# Side-chain preferences of a minibinder against a PIN domain-containing protein

The target is a PIN domain-containing protein, of which the sequence used here may represent a single domain.

Target sequence: MDNRVFLDTNYFIDAIHRKPEKNILEALIGYAAYVSPISVPIYCYLFKIEVPNDNLSIQIEKFRFVDLTREILEKAVSGPTKDLEDNIQLHSAAEAECDYFLTNDEELLKMKFFGKTKIASKLSDNYS

The binder is a helical miniprotein of 73 residues.

Starting binder sequence: NQLEEELELLKEQFEVIEEQGEEYKEKGDYESYYPKVKAQWESAQKYFPPEVVEELKEEYEELLEKVKELINQ

Predicted complex (target, then binder):
Amino acid sequence: MDNRVFLDTNYFIDAIHRKPEKNILEALIGYAAYVSPISVPIYCYLFKIEVPNDNLSIQIEKFRFVDLTREILEKAVSGPTKDLEDNIQLHSAAEAECDYFLTNDEELLKMKFFGKTKIASKLSDNYS
Amino acid sequence: NQLEEELELLKEQFEVIEEQGEEYKEKGDYESYYPKVKAQWESAQKYFPPEVVEELKEEYEELLEKVKELINQ
Repeated sequence: MDNRVFLDTNYFIDAIHRKPEKNILEALIGYAAYVSPISVPIYCYLFKIEVPNDNLSIQIEKFRFVDLTREILEKAVSGPTKDLEDNIQLHSAAEAECDYFLTNDEELLKMKFFGKTKIASKLSDNYS
Repeated sequence: NQLEEELELLKEQFEVIEEQGEEYKEKGDYESYYPKVKAQWESAQKYFPPEVVEELKEEYEELLEKVKELINQ
């Protein structure tokens, strides 16, 4: 069984940032973790991470990246929300057939799902 | 029996959408509910098999029409 989980940018940053007590990477053991390529430059900009960077290279190897295609961008421009970055990530998760989309954004959590992907704040046992 | 599982999933999702409608009804905010239902229907059309989508088409279309009527009251 190949359970796929997509992390939004903030979830990705939480997973790889210097505060490992969140245990996000441990909770992802047994899952295939997916992210958008847009999360890496956003992380570097927000936290002033300079490149080249060996630690960043090691961290991103832990994830699968959903290529940002023209098709995804065209869909994202049309919705479902007013936030283009969120739309890119939602369509990326759906295109990669992710079972879960992990976020702490309350507006996205209110959607509950997008395509076949469930939107959740954590991988809880009550979904299995 | 993959199609049966996906149909069951889409039916469960539709029930969630209807359940969410009660919160919008209490607030009188059908103008916000309509685009959310429409977005979920469009995502289903993109990401579920066509034969599964066809099974829920009438239910989604009836819900969207009902919500549109409530907006226009």

The site on the target includes a loop running from K112 to K116, the adjoining helical residues K110 and M111, a patch around H91, A94 and E95, and a stretch from K75 to K82. All effects on binding described below, like the structures themselves, are inferred by computation and have not been measured. Every substitution is in the binder, and each mutant is made from and compared with the current lead, initially the starting design.

## Along the target's K110–K116 segment

Q40->K/F48->Y alters Q40 in helix 2, which hydrogen-bonds to the backbone of target M111 and F113, and F48 in the following loop, which rests against target G115 and K116. The pair is predicted to be severely damaging, and no reliable complex emerges. Lysine cannot accept hydrogen bonds as glutamine does and adds charge near a lysine-rich segment, although the tyrosine may also contribute.

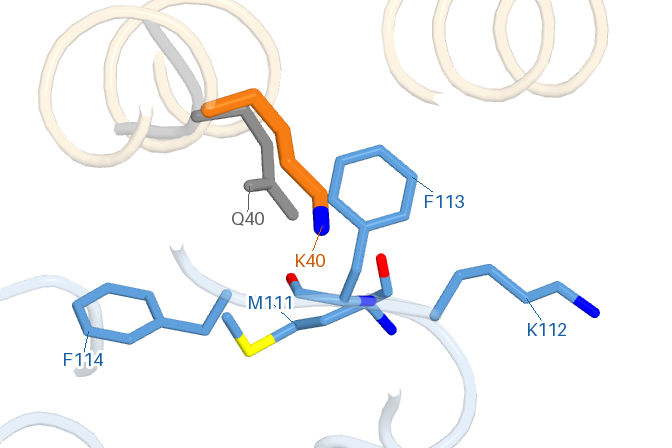
Q40->K laid onto the lead's pose near target M111 to F114, with the old side chain gray, the new one orange and target residues blue. Throughout, dashed lines are the polar contacts of just the one model drawn; only those that persist from model to model count as bonds in the text.

Y47->M/F48->W again changes F48, together with Y47 in helix 2, which hydrogen-bonds to target H91 and lies across A94, E95, F114 and G115. This mutant is predicted to bind more weakly. M47 contacts target A94, E97 and G115 to T117, W48 retains only K116, and several contacts shift elsewhere. Losing the tyrosine's hydrogen bond or enlarging residue 48 could each be responsible.

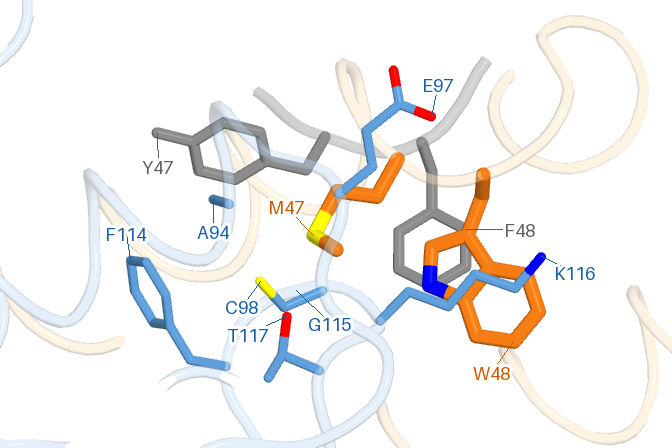
Y47->M/F48->W beside target A94, E97 and F114 to T117.

Q13->N shortens a helix 1 residue that touches target F113 and hydrogen-bonds to the G115 backbone. The calculation disfavors it. Asparagine preserves both interactions, so the contacts do not explain the result.

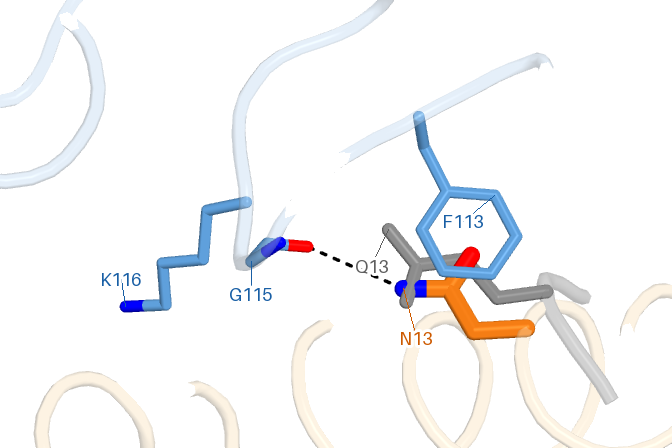
Q13->N with target F113, G115 and K116.

In Q20->N/F48->L, the residues replaced are Q20 of helix 1, which hydrogen-bonds to the backbone of target K110, and F48, next to target G115 and K116. The combination is expected to hurt greatly, and the binder cannot be placed with confidence. A shorter amide may fall short of the backbone, and leucine offers less surface than phenylalanine, but these effects cannot be separated.

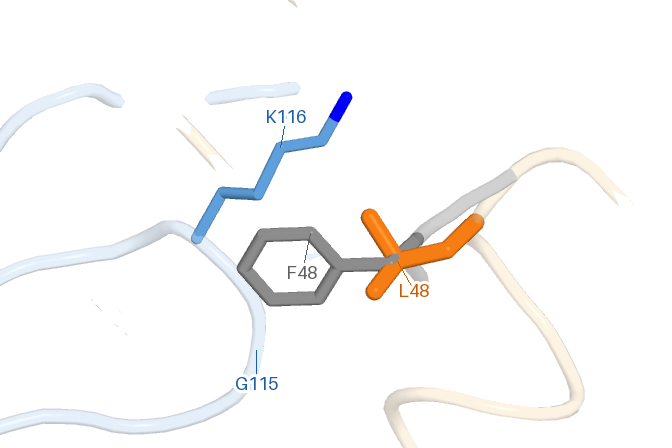
F48->L laid onto the lead's pose by target G115 and K116.

## The face of helix 2

S43->V replaces a serine that sits against target F114 and hydrogen-bonds to the G115 backbone. It is computed to be highly unfavorable, with no dependable binding mode. The helix probably passes too close to the target loop to accommodate a branched side chain.

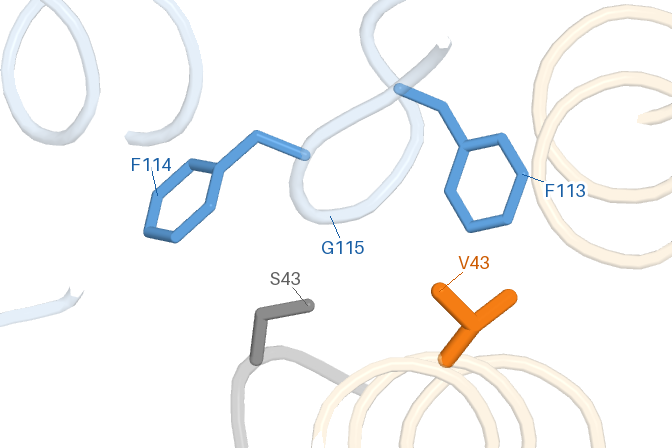
S43->V laid onto the lead's pose by target F113, F114 and G115.

K46->Q removes a positive charge that lies against target K75 and H91. The substitution is predicted to be tolerated, with essentially no change. Glutamine only grazes those residues, which suggests that these contacts contribute little.

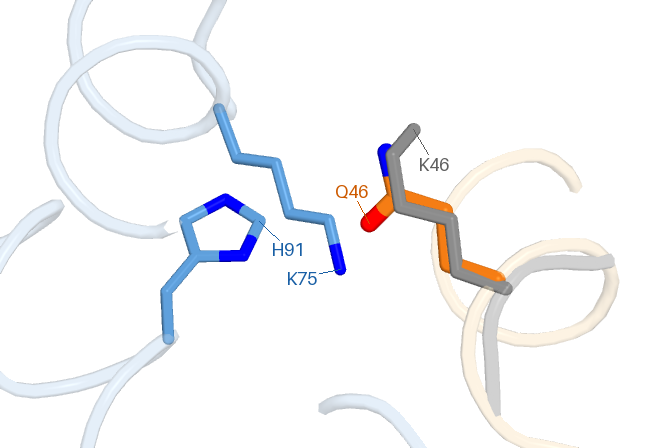
K46->Q near target K75 and H91.

S43->A deletes the hydroxyl that bonds to the backbone of target G115, beside F114. The calculation favors this mutant, and it becomes the current lead. A43 keeps the F114 contact, while binder Q40 also reaches F114, Q20 gains a hydrogen bond to the target M111 backbone as Q40 loses its own, and S32 bonds to target K82. Alanine is small, nonpolar and well suited to a helix, and it plausibly seats better against the aromatic ring.

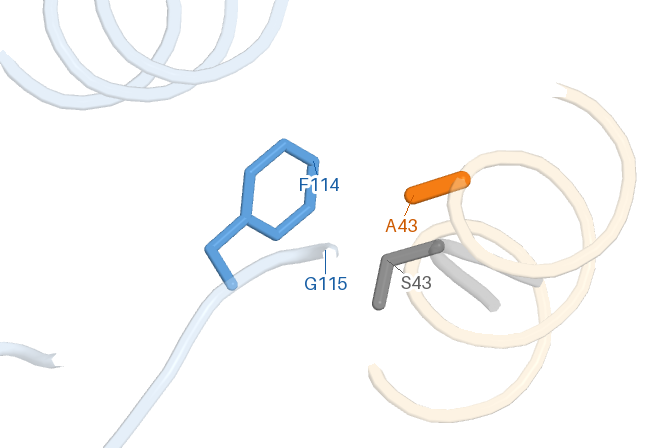
S43->A beside target F114 and G115.

A43->S/E54->K restores serine next to target F114 and reverses the charge of a helix 3 residue that has no stable target contact. Weaker binding is predicted. S43 touches F114 without recovering its hydrogen bond, and K54 likewise makes no lasting contact. An unpaired hydroxyl is the likelier cause, though the charge reversal may matter too.

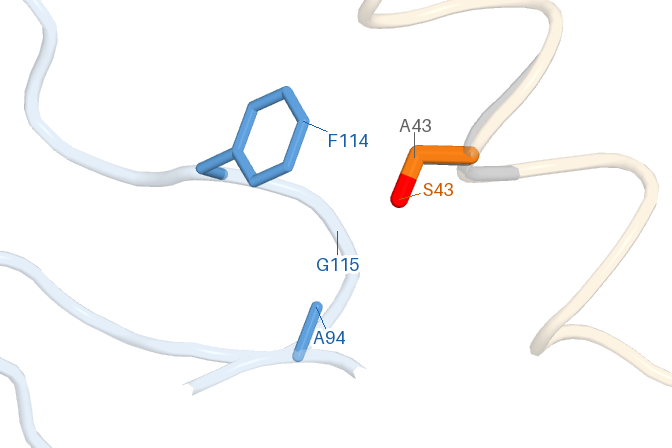
A43->S with target A94, F114 and G115.

K36->R/A43->F enlarges K36, which brushes target P80, T81 and M111, and A43, which faces target F114. The mutant is strongly disfavored and yields no credible complex. Crowding by phenylalanine would agree with the valine result at position 43, but arginine is not tested alone.

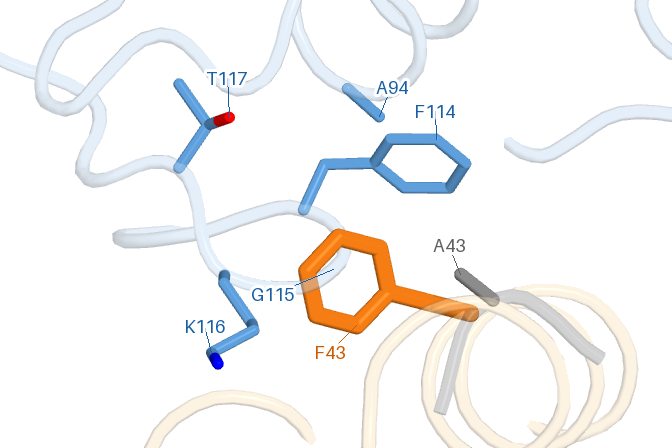
A43->F laid onto the lead's pose by target A94 and F114 to T117.

## The ends of the helix 2 contact surface

S32->D/F48->Q changes the serine hydrogen-bonded to target K82 and the phenylalanine lying against target K116. It is predicted to bind far more weakly. D32 forms a salt bridge with K82, whereas Q48 has no consistent contact with the target. The new charge pair apparently cannot compensate for losing the aromatic ring, although aspartate may carry its own cost.

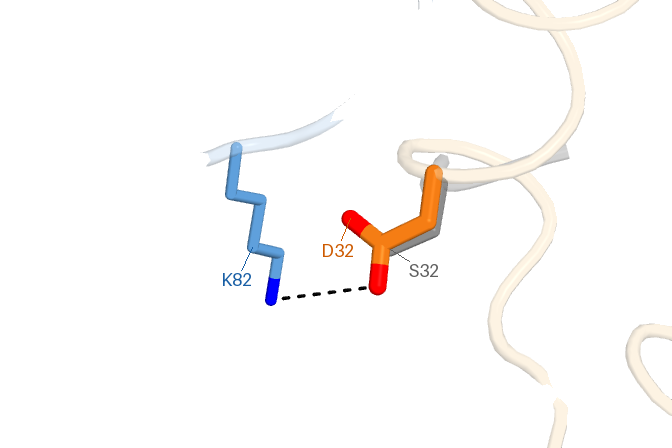
S32->D next to target K82.

K36->F puts an aromatic ring where lysine lightly touches target P80, T81 and M111. This is expected to hurt badly, and the modelled binder finds no convincing position. Although proline and methionine are nonpolar, this edge may need a flexible side chain, a positive charge or both.

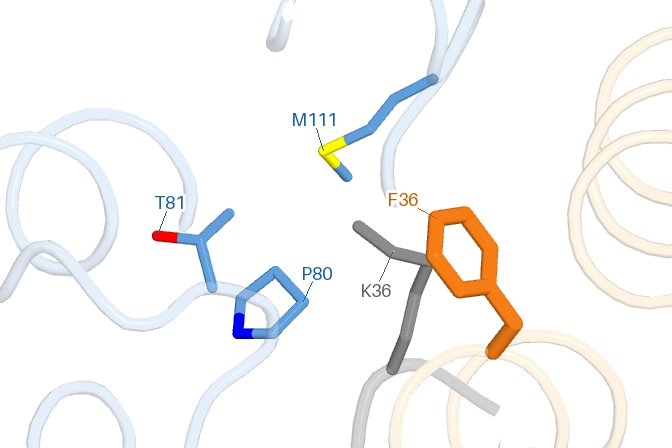
K36->F laid onto the lead's pose by target P80, T81 and M111.

Q13->N/Y47->N shortens Q13, which meets target F113 and G115, and Y47, which now hydrogen-bonds to target E95 and contacts A94 and K116. The pair is predicted to be advantageous, and both substitutions are carried into the current lead. N13 keeps the glutamine's contacts, N47 hydrogen-bonds to the backbone of target A94 and K116, and binder A39 gains contact with target G79. Because Q13->N alone was disfavored in the starting design, the gain probably comes from the compact amide at 47 bridging those backbone sites, though no mutant isolates it.

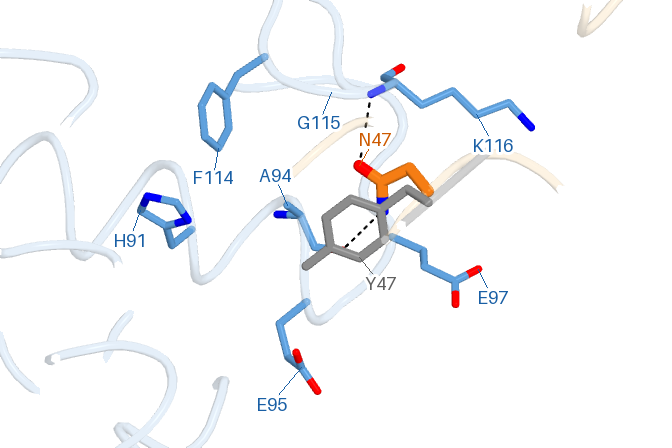
Y47->N among target H91, A94, E95, E97 and F114 to K116.

## Binder residues facing the target backbone and their neighbors

K46->Y/N47->D replaces K46, now salt-bridged to target E95, and N47, with its bonds to the target A94 and K116 backbone. The calculation finds this markedly unfavorable. Y46 hydrogen-bonds to target E71 and K75 instead, and D47 retains only the backbone bond to K116. Aspartate cannot donate a hydrogen bond to a carbonyl, and the changes together add negative character near target E95 and E97, so either may contribute.

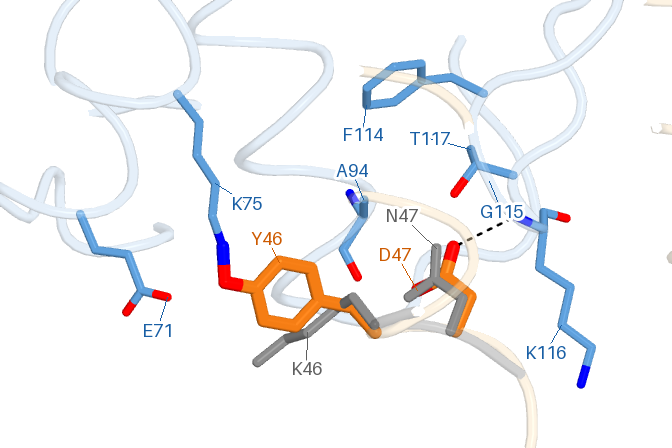
K46->Y/N47->D with target E71, K75, A94 and F114 to T117.

A44->G removes a helix 2 methyl group that only skims target G115. It is computed to be about neutral, so the current lead is retained. Glycine remains just as peripheral, and the loss of binder A39's contact with target G79 appears to cost little.

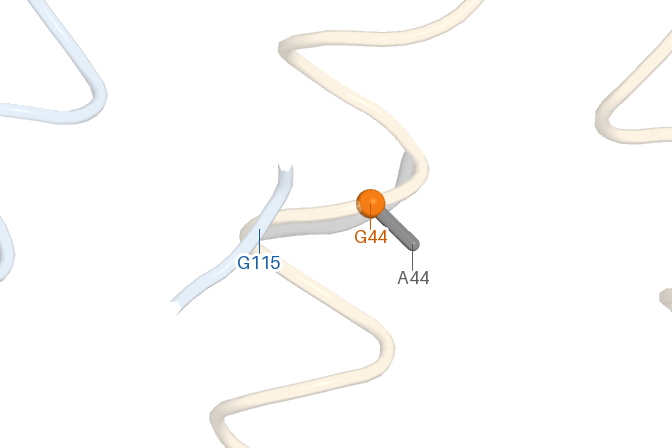
A44->G near target G115.

Q20->H exchanges the amide that hydrogen-bonds to the backbone of target K110 and M111 for a ring. A large loss of binding is predicted, with no trustworthy arrangement of the two proteins. Histidine is polar, but it probably lacks the reach and geometry with which glutamine engages this backbone.

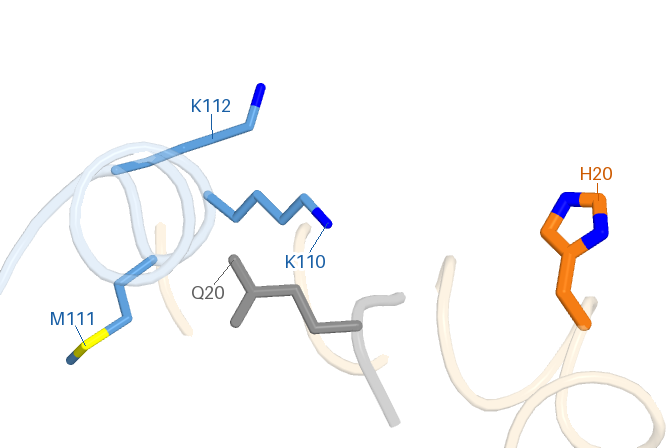
Q20->H laid onto the lead's pose by target K110, M111 and K112.

N47->H makes a similar exchange at the residue bridging the target A94 and K116 backbone. It is predicted to be very damaging. H47 keeps those interactions, and binder A39 loses target G79, as it did without penalty in A44->G. The contacts therefore leave the size of the effect unexplained.

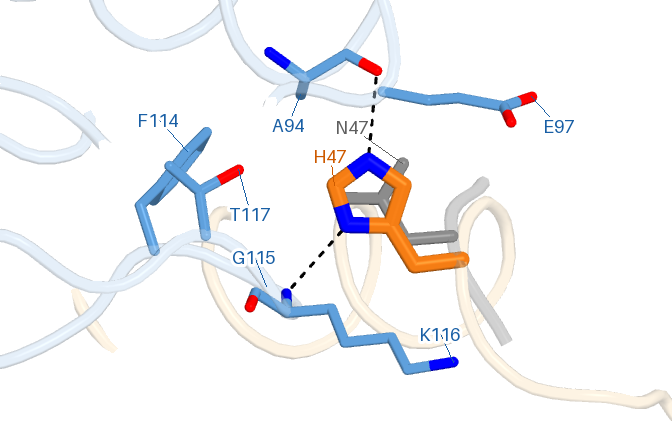
N47->H among target A94, E97 and F114 to T117.

Q20->L/K36->E removes the amide bonded to target K110 and M111 and reverses the charge of the lysine now resting on target P80. The calculation heavily disfavors the mutant and gives no reliable complex. Leucine cannot form the side-chain hydrogen bonds, but both positions are sensitive to single substitutions, so neither can be blamed alone.

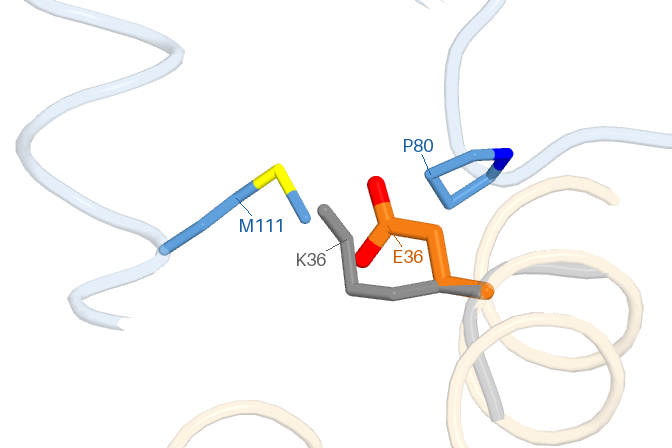
K36->E laid onto the lead's pose by target P80 and M111.

## What the target asks of a binder

The best design overall carries Q13->N/S43->A/Y47->N. It has a confidently modelled interface and is predicted to bind much more tightly than the starting design.

Final binder sequence: NQLEEELELLKENFEVIEEQGEEYKEKGDYESYYPKVKAQWEAAQKNFPPEVVEELKEEYEELLEKVKELINQ

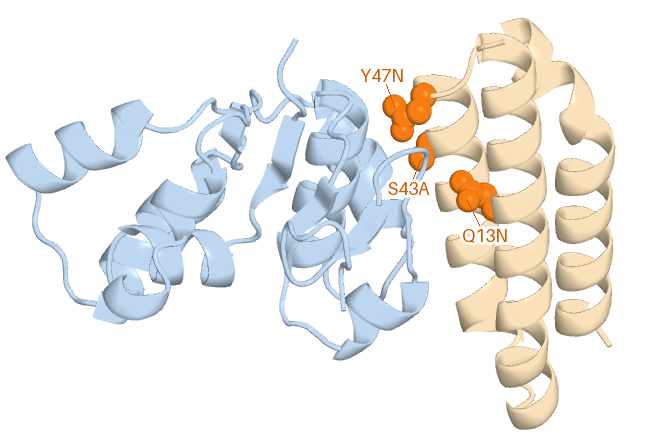
The final complex, with the target pale blue, the binder pale orange and side chains that differ from the start as orange spheres.

The predictions favor neutral amides directed at the target's backbone: Q20 at K110 and M111, Q40 at F113 and G115, and N47 at A94 and K116. Binder residue 13 also bonds to target G115, although asparagine is not shown to improve on glutamine there. Nonpolar contacts surround these bonds, with binder V16 and I17 on target F113, A39 and A43 on F114, and L9 and F48 on K116. Alanine is the preferred residue at 43, and every mutant lacking F48 fares worse, though always with another substitution present.

At the edges, the modelled binder pairs E6 with target K116, K46 with E95 and S32 with K82, and K36 is best retained beside target P80. Binder position 44 accepts glycine, and position 46 accepts glutamine in the starting design. The calculations argue against bulk or branching at 43, histidine in place of the amides at 20 and 47, and phenylalanine at 36. They also caution against charges at 40 and 47, although that evidence comes only from paired substitutions.